Q: The target is the death domain of rat nuclear factor NF-kappa-B p105, and the binder is a nanobody.

Target sequence: QGDIKQLTEDTRLQLCKLLEIPDPDKNWATLAQKLGLGILNNAFRLSPAPSKTLMDNYEVSGGTIKELVEALRQMGYTEAIEVIQAAF

Starting design: EVQLVESGGGLVQPGGSLTLSCAASGSTSSIFAMAWYRQAPGKKRELVAGILTDGSTDYMDSVKGRFTISRDNAKNSVYLQMNSLRAEDTAVYYCAAFDMDSLILNYWGQGTLVTVSS

The predicted pose of the binder on its target:
């Protein structure tokens, strides 16, 4: 799986919506922790769109789709994984 | 436009200490947060420590209690005090800055090498 830039805007939007739910096991803050970006959660929380801010920062830090899928799998977030897999 | 310049890297023995510095210049008024990343050869870049404009800080678990991030607003500089250094801390350390408008790491320095070896 390649660079996160390979995800389409539609796929990123769908994923962000899934990460904005009030479930603490399946939200953007938990994903940030699994991706090694949890230090910045207080910064992400200031964004009007924290999940988008997380994904943008993951992209600029060199994040990969493989690592994203693995983090989602560790969260048990099958629906989010399916959104990513359907894009390929 | 913001430029970041890191300094303070070097060779140090296990258990030793180093202080890294990151000087910001240019249009720095938009900087919301600064962070230190590191990258060891063959490994992914990882976020080590961050400091927000309100002074709040956070650290990756493996460096808590050993590393301290601090800021000097008068000098537009951020520091990483690294104590009790271990071989696994060997990496190129990068300073990065968040743009206030986008909340994204838009600015990166060129890095400073830290080698921890006997």
């Amino acid at each position: 799986q390649g660079d996160i830039k390979q995800l389409t805007e539609d796929t990123r939007l769908q994923l962000c919506k899934l990460l904005e739910i009030p479930d603490p096991d399946k939200n953007w803050a938990t994903l940030a922790q699994k991706l090694g970006l949890g230090i910045l959660n207080n910064a992400f929380r200031l964004s009007p769109a924290p999940s988008k801010t997380l994904m943008d920062n993951y992209e600029v830090s060199g994040g990969t789709i493989k690592e994203l899928v693995e983090a989602l799998r560790q969260m048990g977030y099958t629906e989010a994984i399916e959104v990513i897999q359907a894009a390929f | 436009e913001v430029q970041l310049v890191e300094s303070g890297g070097g060779l140090v023995q296990p258990g030793g200490s180093l202080t890294l510095s990151c000087a910001a210049s240019g249009s720095t008024s938009s900087i919301f947060a600064m962070a230190w990343y590191r990258q060891a050869p063959g490994k992914k870049r990882e976020l080590v420590a961050g400091i927000l404009t309100d002074g709040s800080t956070d650290y990756m678990d493996s460096v808590k209690g050993r590393f301290t991030i601090s800021r000097d607003n008068a000098k537009n500089s951020v520091y990483l005090q690294m104590n009790s250094l271990r071989a696994e801390d060997t990496a190129v350390y990068y300073c990065a800055a968040f743009d206030m408008d986008s909340l994204i790491l838009n600015y990166w320095g060129q890095g400073t090498l830290v080698t921890v070896s006997s």

How does this design sit on the target?

A: The structures and binding effects here are model predictions, so experiments might show something different. Numbering runs sequentially along each chain, without an antibody scheme.

The nanobody covers a mostly helical patch. In CDR3, F98 rests on target L40 and A43, L103 on target S47, and I104 on target D56 and V60, while L103 and L105 make backbone hydrogen bonds to target N57. CDR1's F32 meets target A43 and L46, and CDR2's L52 and D58 meet target N42 and I39 respectively. In the framework, Y37 touches target S61, L47 lies against target L37, I39 and L40, and K44 forms a salt bridge with target E67. Each mutant is made from the template, meaning the best design so far.

Q: Binder I104 touches target D56 and V60. Weaker or stronger: the binder with I to Y at position 104?

A: Much weaker, by prediction, so the template stays. The mutant has no reliable placement on the target. A large aromatic ring may simply not fit where isoleucine does.

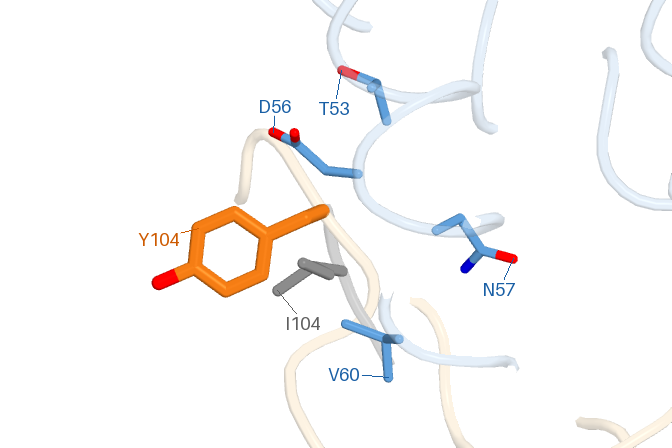
I to Y at position 104, with the old side chain gray, the new one orange, and target T53, D56, N57 and V60 blue. The close-ups each come from a single predicted structure, whose polar contacts are dashed; the description keeps to bonds found in a majority of the models.

Q: In CDR2, L52 leans on target N42. How does L to T at position 52 look for binding?

A: Very promising: predicted binding improves greatly, and this becomes the template. T52 sits against target I39 instead. Binder F32 gains target L40, binder K44 gains target T64, and binder L47 trades target L37 for G36. The shorter side chain probably lets the whole nanobody settle into a better position.

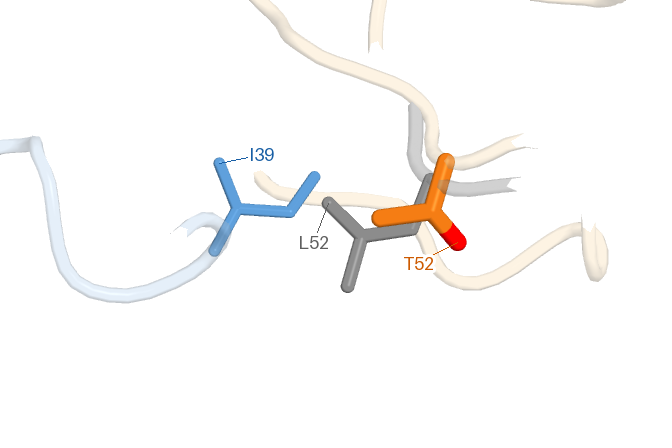
L to T at position 52 beside target I39, with the old binder laid onto the new pose.

Q: In this template, CDR3's M100 touches target A43. Could M to L at position 100 weaken the interaction?

A: Unlikely; it is expected to stay similar, and methionine remains. Leucine also touches A43, so one hydrophobic side chain seems to stand in for the other. A hydrogen bond appears from binder R45 to the backbone of target V60, without evident benefit.

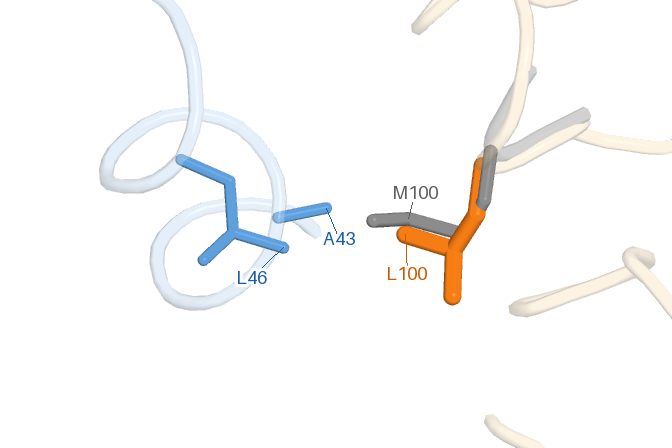
M to L at position 100, with target A43 and L46.

Q: Binder I104 now contacts target D56, N57 and V60. Could I to L at position 104 boost affinity?

A: Yes, predicted binding improves, and L104 joins T52 in the template. Leucine touches the same three residues, so the contacts alone do not explain the gain. It has isoleucine's size but branches farther from the backbone, which may suit this surface better.

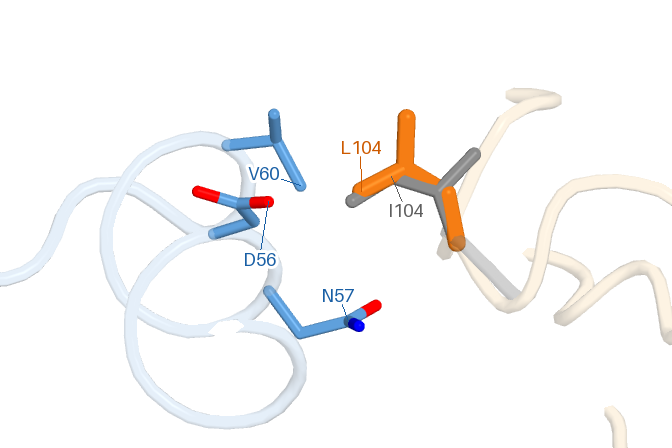
I to L at position 104, with target D56, N57 and V60.

Q: CDR2's S56 only grazes target I39. True or false: S to T at position 56 makes the binder weaker.

A: False; computed binding barely shifts, and serine stays. Threonine also just grazes I39, so its extra methyl group probably finds little to cover.

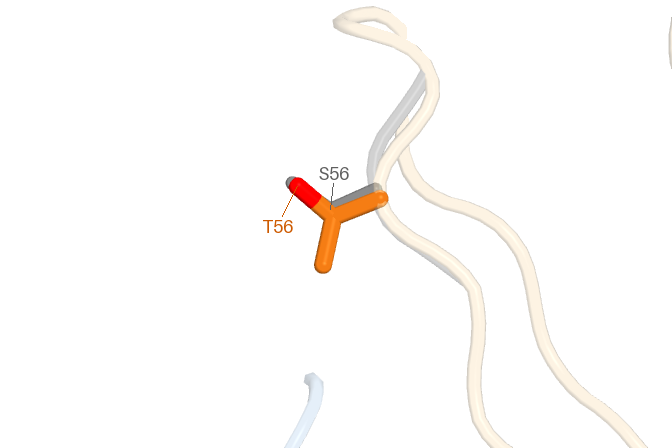
S to T at position 56, with no target residue close enough to draw.

Q: With L104 in place, binder M100 still rests on target A43. Weaker or stronger: this template with M to L at position 100?

A: Neither, in the prediction, so the mutation is not kept. Leucine brushes target A43 and L46, and binder K44 loses its contact with target T64. These small differences appear to matter little.

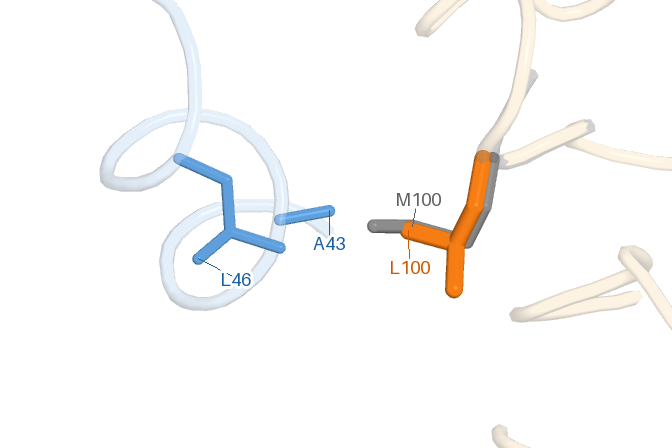
M to L at position 100, near target A43 and L46.

Q: Binder L104 spans target D56, N57 and V60. How does L to V at position 104 look for binding?

A: Poor; modelled binding deteriorates, and leucine stays. Valine holds on to V60 alone. It is still hydrophobic, but with one carbon fewer it is probably too short to reach D56 and N57.

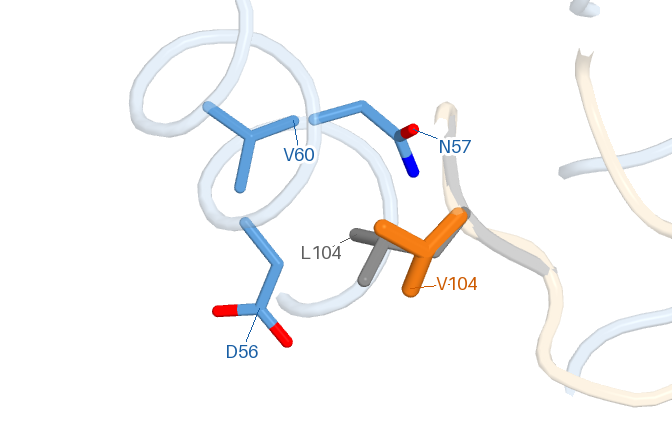
L to V at position 104, with target D56, N57 and V60.

Q: The next mutant combines F to Y at position 32 and A to V at 33 in CDR1 with S to A at 102 and N to S at 106 in CDR3. Binder F32 touches target L40 and A43, binder A33 grazes target L40, and the other two have no lasting contact. Could these mutations weaken the interaction?

A: Unlikely; they are predicted to strengthen it, and all four enter the template. V33 lies against target I39 and L40, Y32 keeps only target A43, and A102 and S106 still make no lasting contact. Binder L47 loses target G36, and binder F98 loses a contact with target F44. Valine covering hydrophobic surface is a plausible source of the gain, but no mutant separates it from the other three.

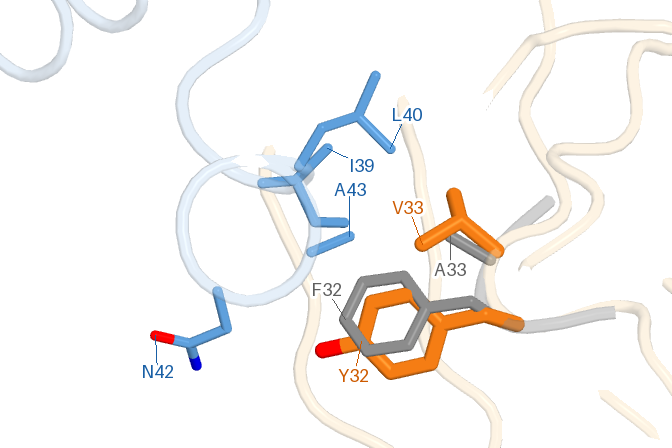
F to Y at position 32 and A to V at position 33, with target I39, L40, N42 and A43.

Q: Binder S56 still skims target I39. Could S to M at position 56 boost affinity?

A: No, predicted binding stays level, and the template is unchanged. Methionine makes only glancing contact with target I39 and N42. The position seems too peripheral for even a long side chain to add much.

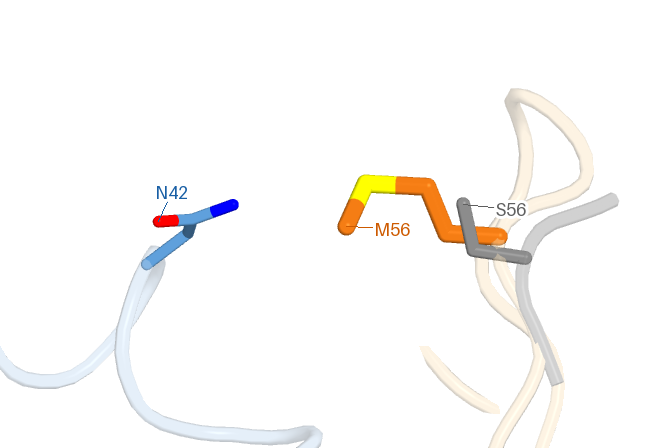
S to M at position 56, with target N42.

Q: CDR3's L103 touches target A43 and S47 and makes a backbone hydrogen bond to target N57. True or false: L to T at position 103 makes the binder weaker.

A: True, it is predicted to be far weaker, so leucine stays. Threonine keeps the hydrogen bond but loses the packing against A43 and S47. Binder V33 also loses target I39, while binder M100 gains target L46. The hydrogen bond alone is apparently not enough, and leucine's longer, nonpolar side chain probably helps seat the loop.

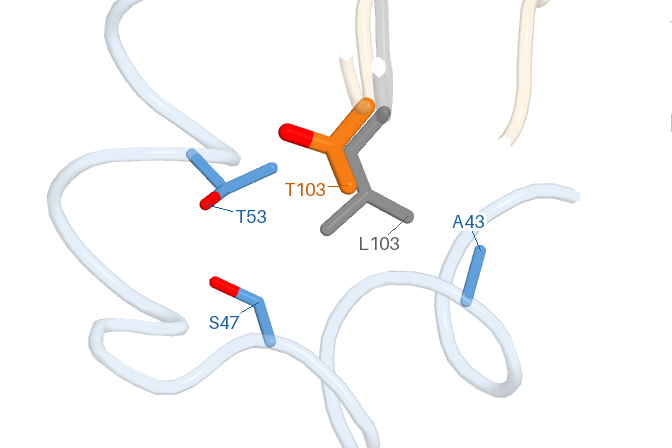
L to T at position 103, with target A43, S47 and T53.

Q: Take Y to F at position 32, I to M at 51, F to V at 98 and L to D at 104. Binder Y32 touches target A43, and CDR2's I51 grazes target I39. Binder F98 covers target L40, A43 and N57, and binder L104 covers target D56, N57 and V60. Weaker or stronger: the binder with all four?

A: Far weaker, as modelled, and none is kept. No dependable bound arrangement emerges, so the new contacts are unknown. Aspartate would put a negative charge near target D56, and valine would remove a broad ring from a hydrophobic patch. Either could hurt, but their effects cannot be separated.

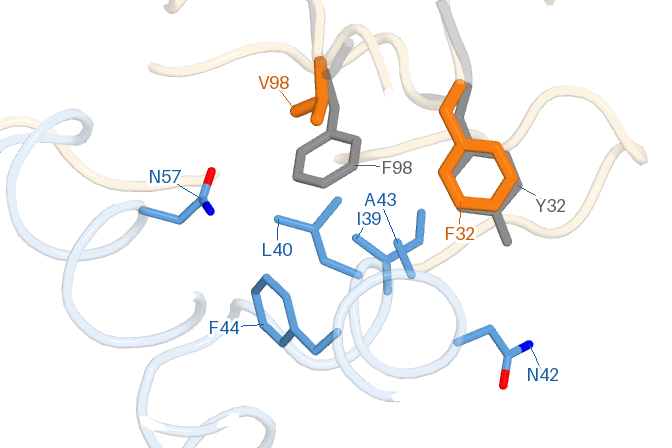
Y to F at position 32 and F to V at position 98, with the mutant laid onto the template's pose near target I39, L40, A43 and N57.

Q: Another mutant has V to G at position 33, F to W at 98, and L to S at both 104 and 105. Binder V33 touches target I39 and L40, and binder F98 and L104 sit as just described. Binder L105 touches target L40 and makes a backbone hydrogen bond to target N57. How does this set look for binding?

A: Very poor; predicted binding deteriorates sharply, and the template stands. The mutant cannot be placed with confidence. Glycine and the serines strip away hydrophobic packing while tryptophan demands more room, and any of these could contribute.

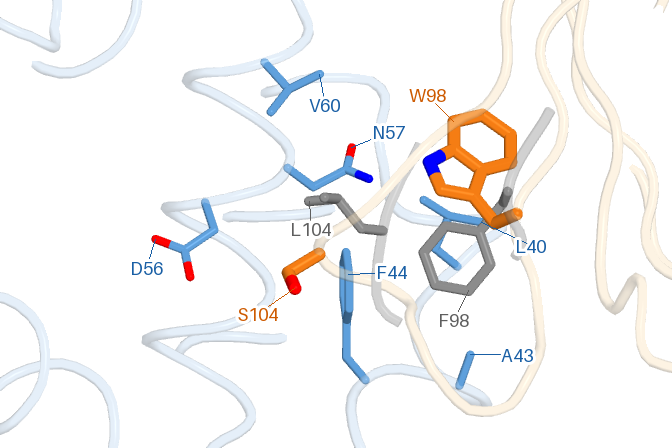
F to W at position 98 and L to S at position 104, with target L40, A43, F44, D56, N57 and V60.

Q: Those same four binder residues together cover target I39, L40, A43, D56, N57 and V60. Could V to L at position 33, F to H at 98, L to F at 104 and L to V at 105 weaken the interaction?

A: Yes, they are expected to weaken it greatly, and none carries forward. There is no trustworthy pose to read contacts from. Three replacements remain hydrophobic but change size, so poor fit is one possibility, and the more polar histidine is another.

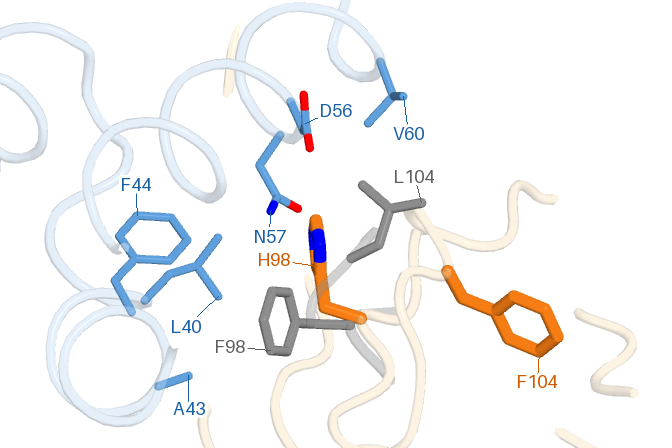
L to F at position 104 and F to H at position 98, with the mutant laid onto the template's pose near target L40, A43, D56, N57 and V60.

Q: CDR3's A102 has no persistent contact with the target. Could A to Y at position 102 boost affinity?

A: No, computed binding stays level, and alanine remains. Tyrosine finds no stable contact either, which suggests that this side chain points away from the interface.

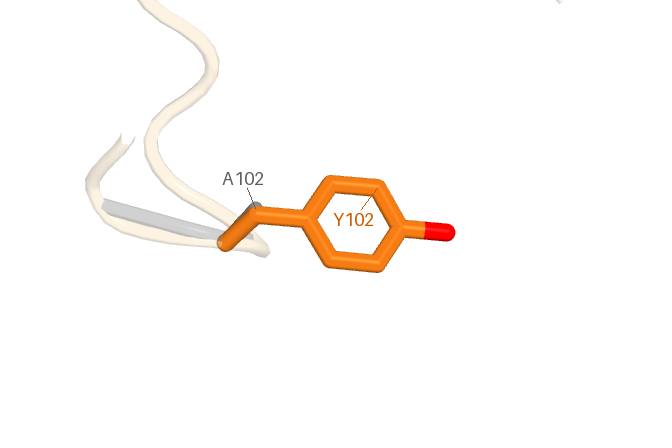
A to Y at position 102, with no target residue near enough to draw.

Q: Binder T52 and D58 both touch target I39. Binder L103 meets target A43 and S47, binder L105 meets target L40, and both hydrogen-bond to target N57. True or false: combining T to V at position 52, D to F at 58, and L to S at 103 and 105 makes the binder weaker.

A: True, it becomes far weaker in the prediction, and the template holds. Its position on the target is uncertain. Serine at 103 may fall short as threonine does, though the other three mutations could also be responsible.

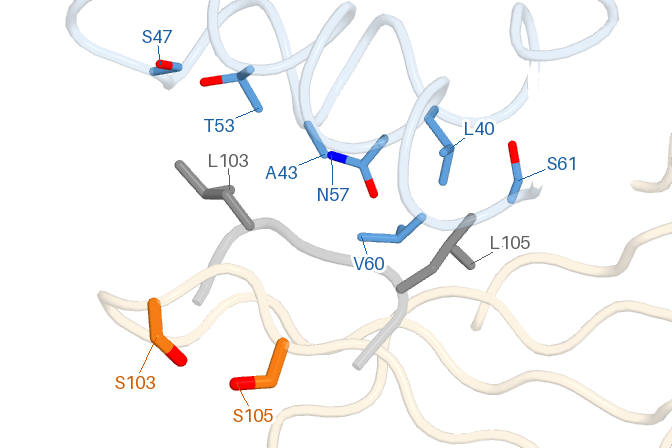
L to S at positions 103 and 105, with the mutant laid onto the template's pose near target L40, A43, S47 and N57.

Q: Binder M100 still touches target A43 in the template carrying Y32 and V33. Weaker or stronger: this binder with M to L at position 100?

A: Neither; predicted binding is about the same, and methionine stays. Leucine lightly touches target A43 and L46. The position appears indifferent to which of these two side chains it carries.

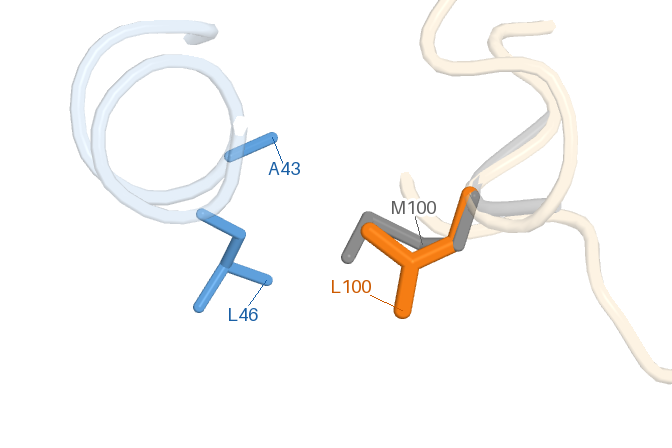
M to L at position 100, beside target A43 and L46.

Q: Which design comes out best overall?

A: The current template, which has a confidently modelled interface and is predicted to bind far better than the start. It carries F to Y at position 32, A to V at 33, L to T at 52, S to A at 102, I to L at 104 and N to S at 106.

Final design: EVQLVESGGGLVQPGGSLTLSCAASGSTSSIYVMAWYRQAPGKKRELVAGITTDGSTDYMDSVKGRFTISRDNAKNSVYLQMNSLRAEDTAVYYCAAFDMDALLLSYWGQGTLVTVSS

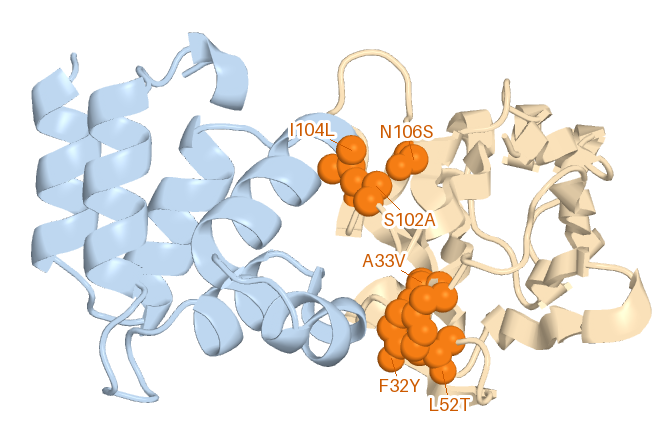
The whole final complex, with the target pale blue, the binder pale orange, and side chains that differ from the start as orange spheres.

Q: What does this target want from a binder?

A: The predictions favor well-fitted hydrophobic side chains in CDR3. Leucine at 103 reaches target A43 and S47, which threonine cannot. At 104, against target D56, N57 and V60, leucine does better than isoleucine, while valine seems too short and tyrosine too bulky. In CDR2, a compact threonine at 52, against target I39, is strongly favored over leucine.

The best design also places binder V33, F98 and L105 around target L40, though these positions are only ever changed in combinations. It retains the backbone hydrogen bonds from binder 103 and 105 to target N57 and the salt bridge from binder K44 to target E67, with framework Y37 and W108 against target S61.

The substitutions tried singly at binder 56, 100 and 102 make little predicted difference. What the predictions disfavor is shortening the leucine at 103 or 104, putting a large ring at 104, or changing the size and polarity of several central contact residues at once.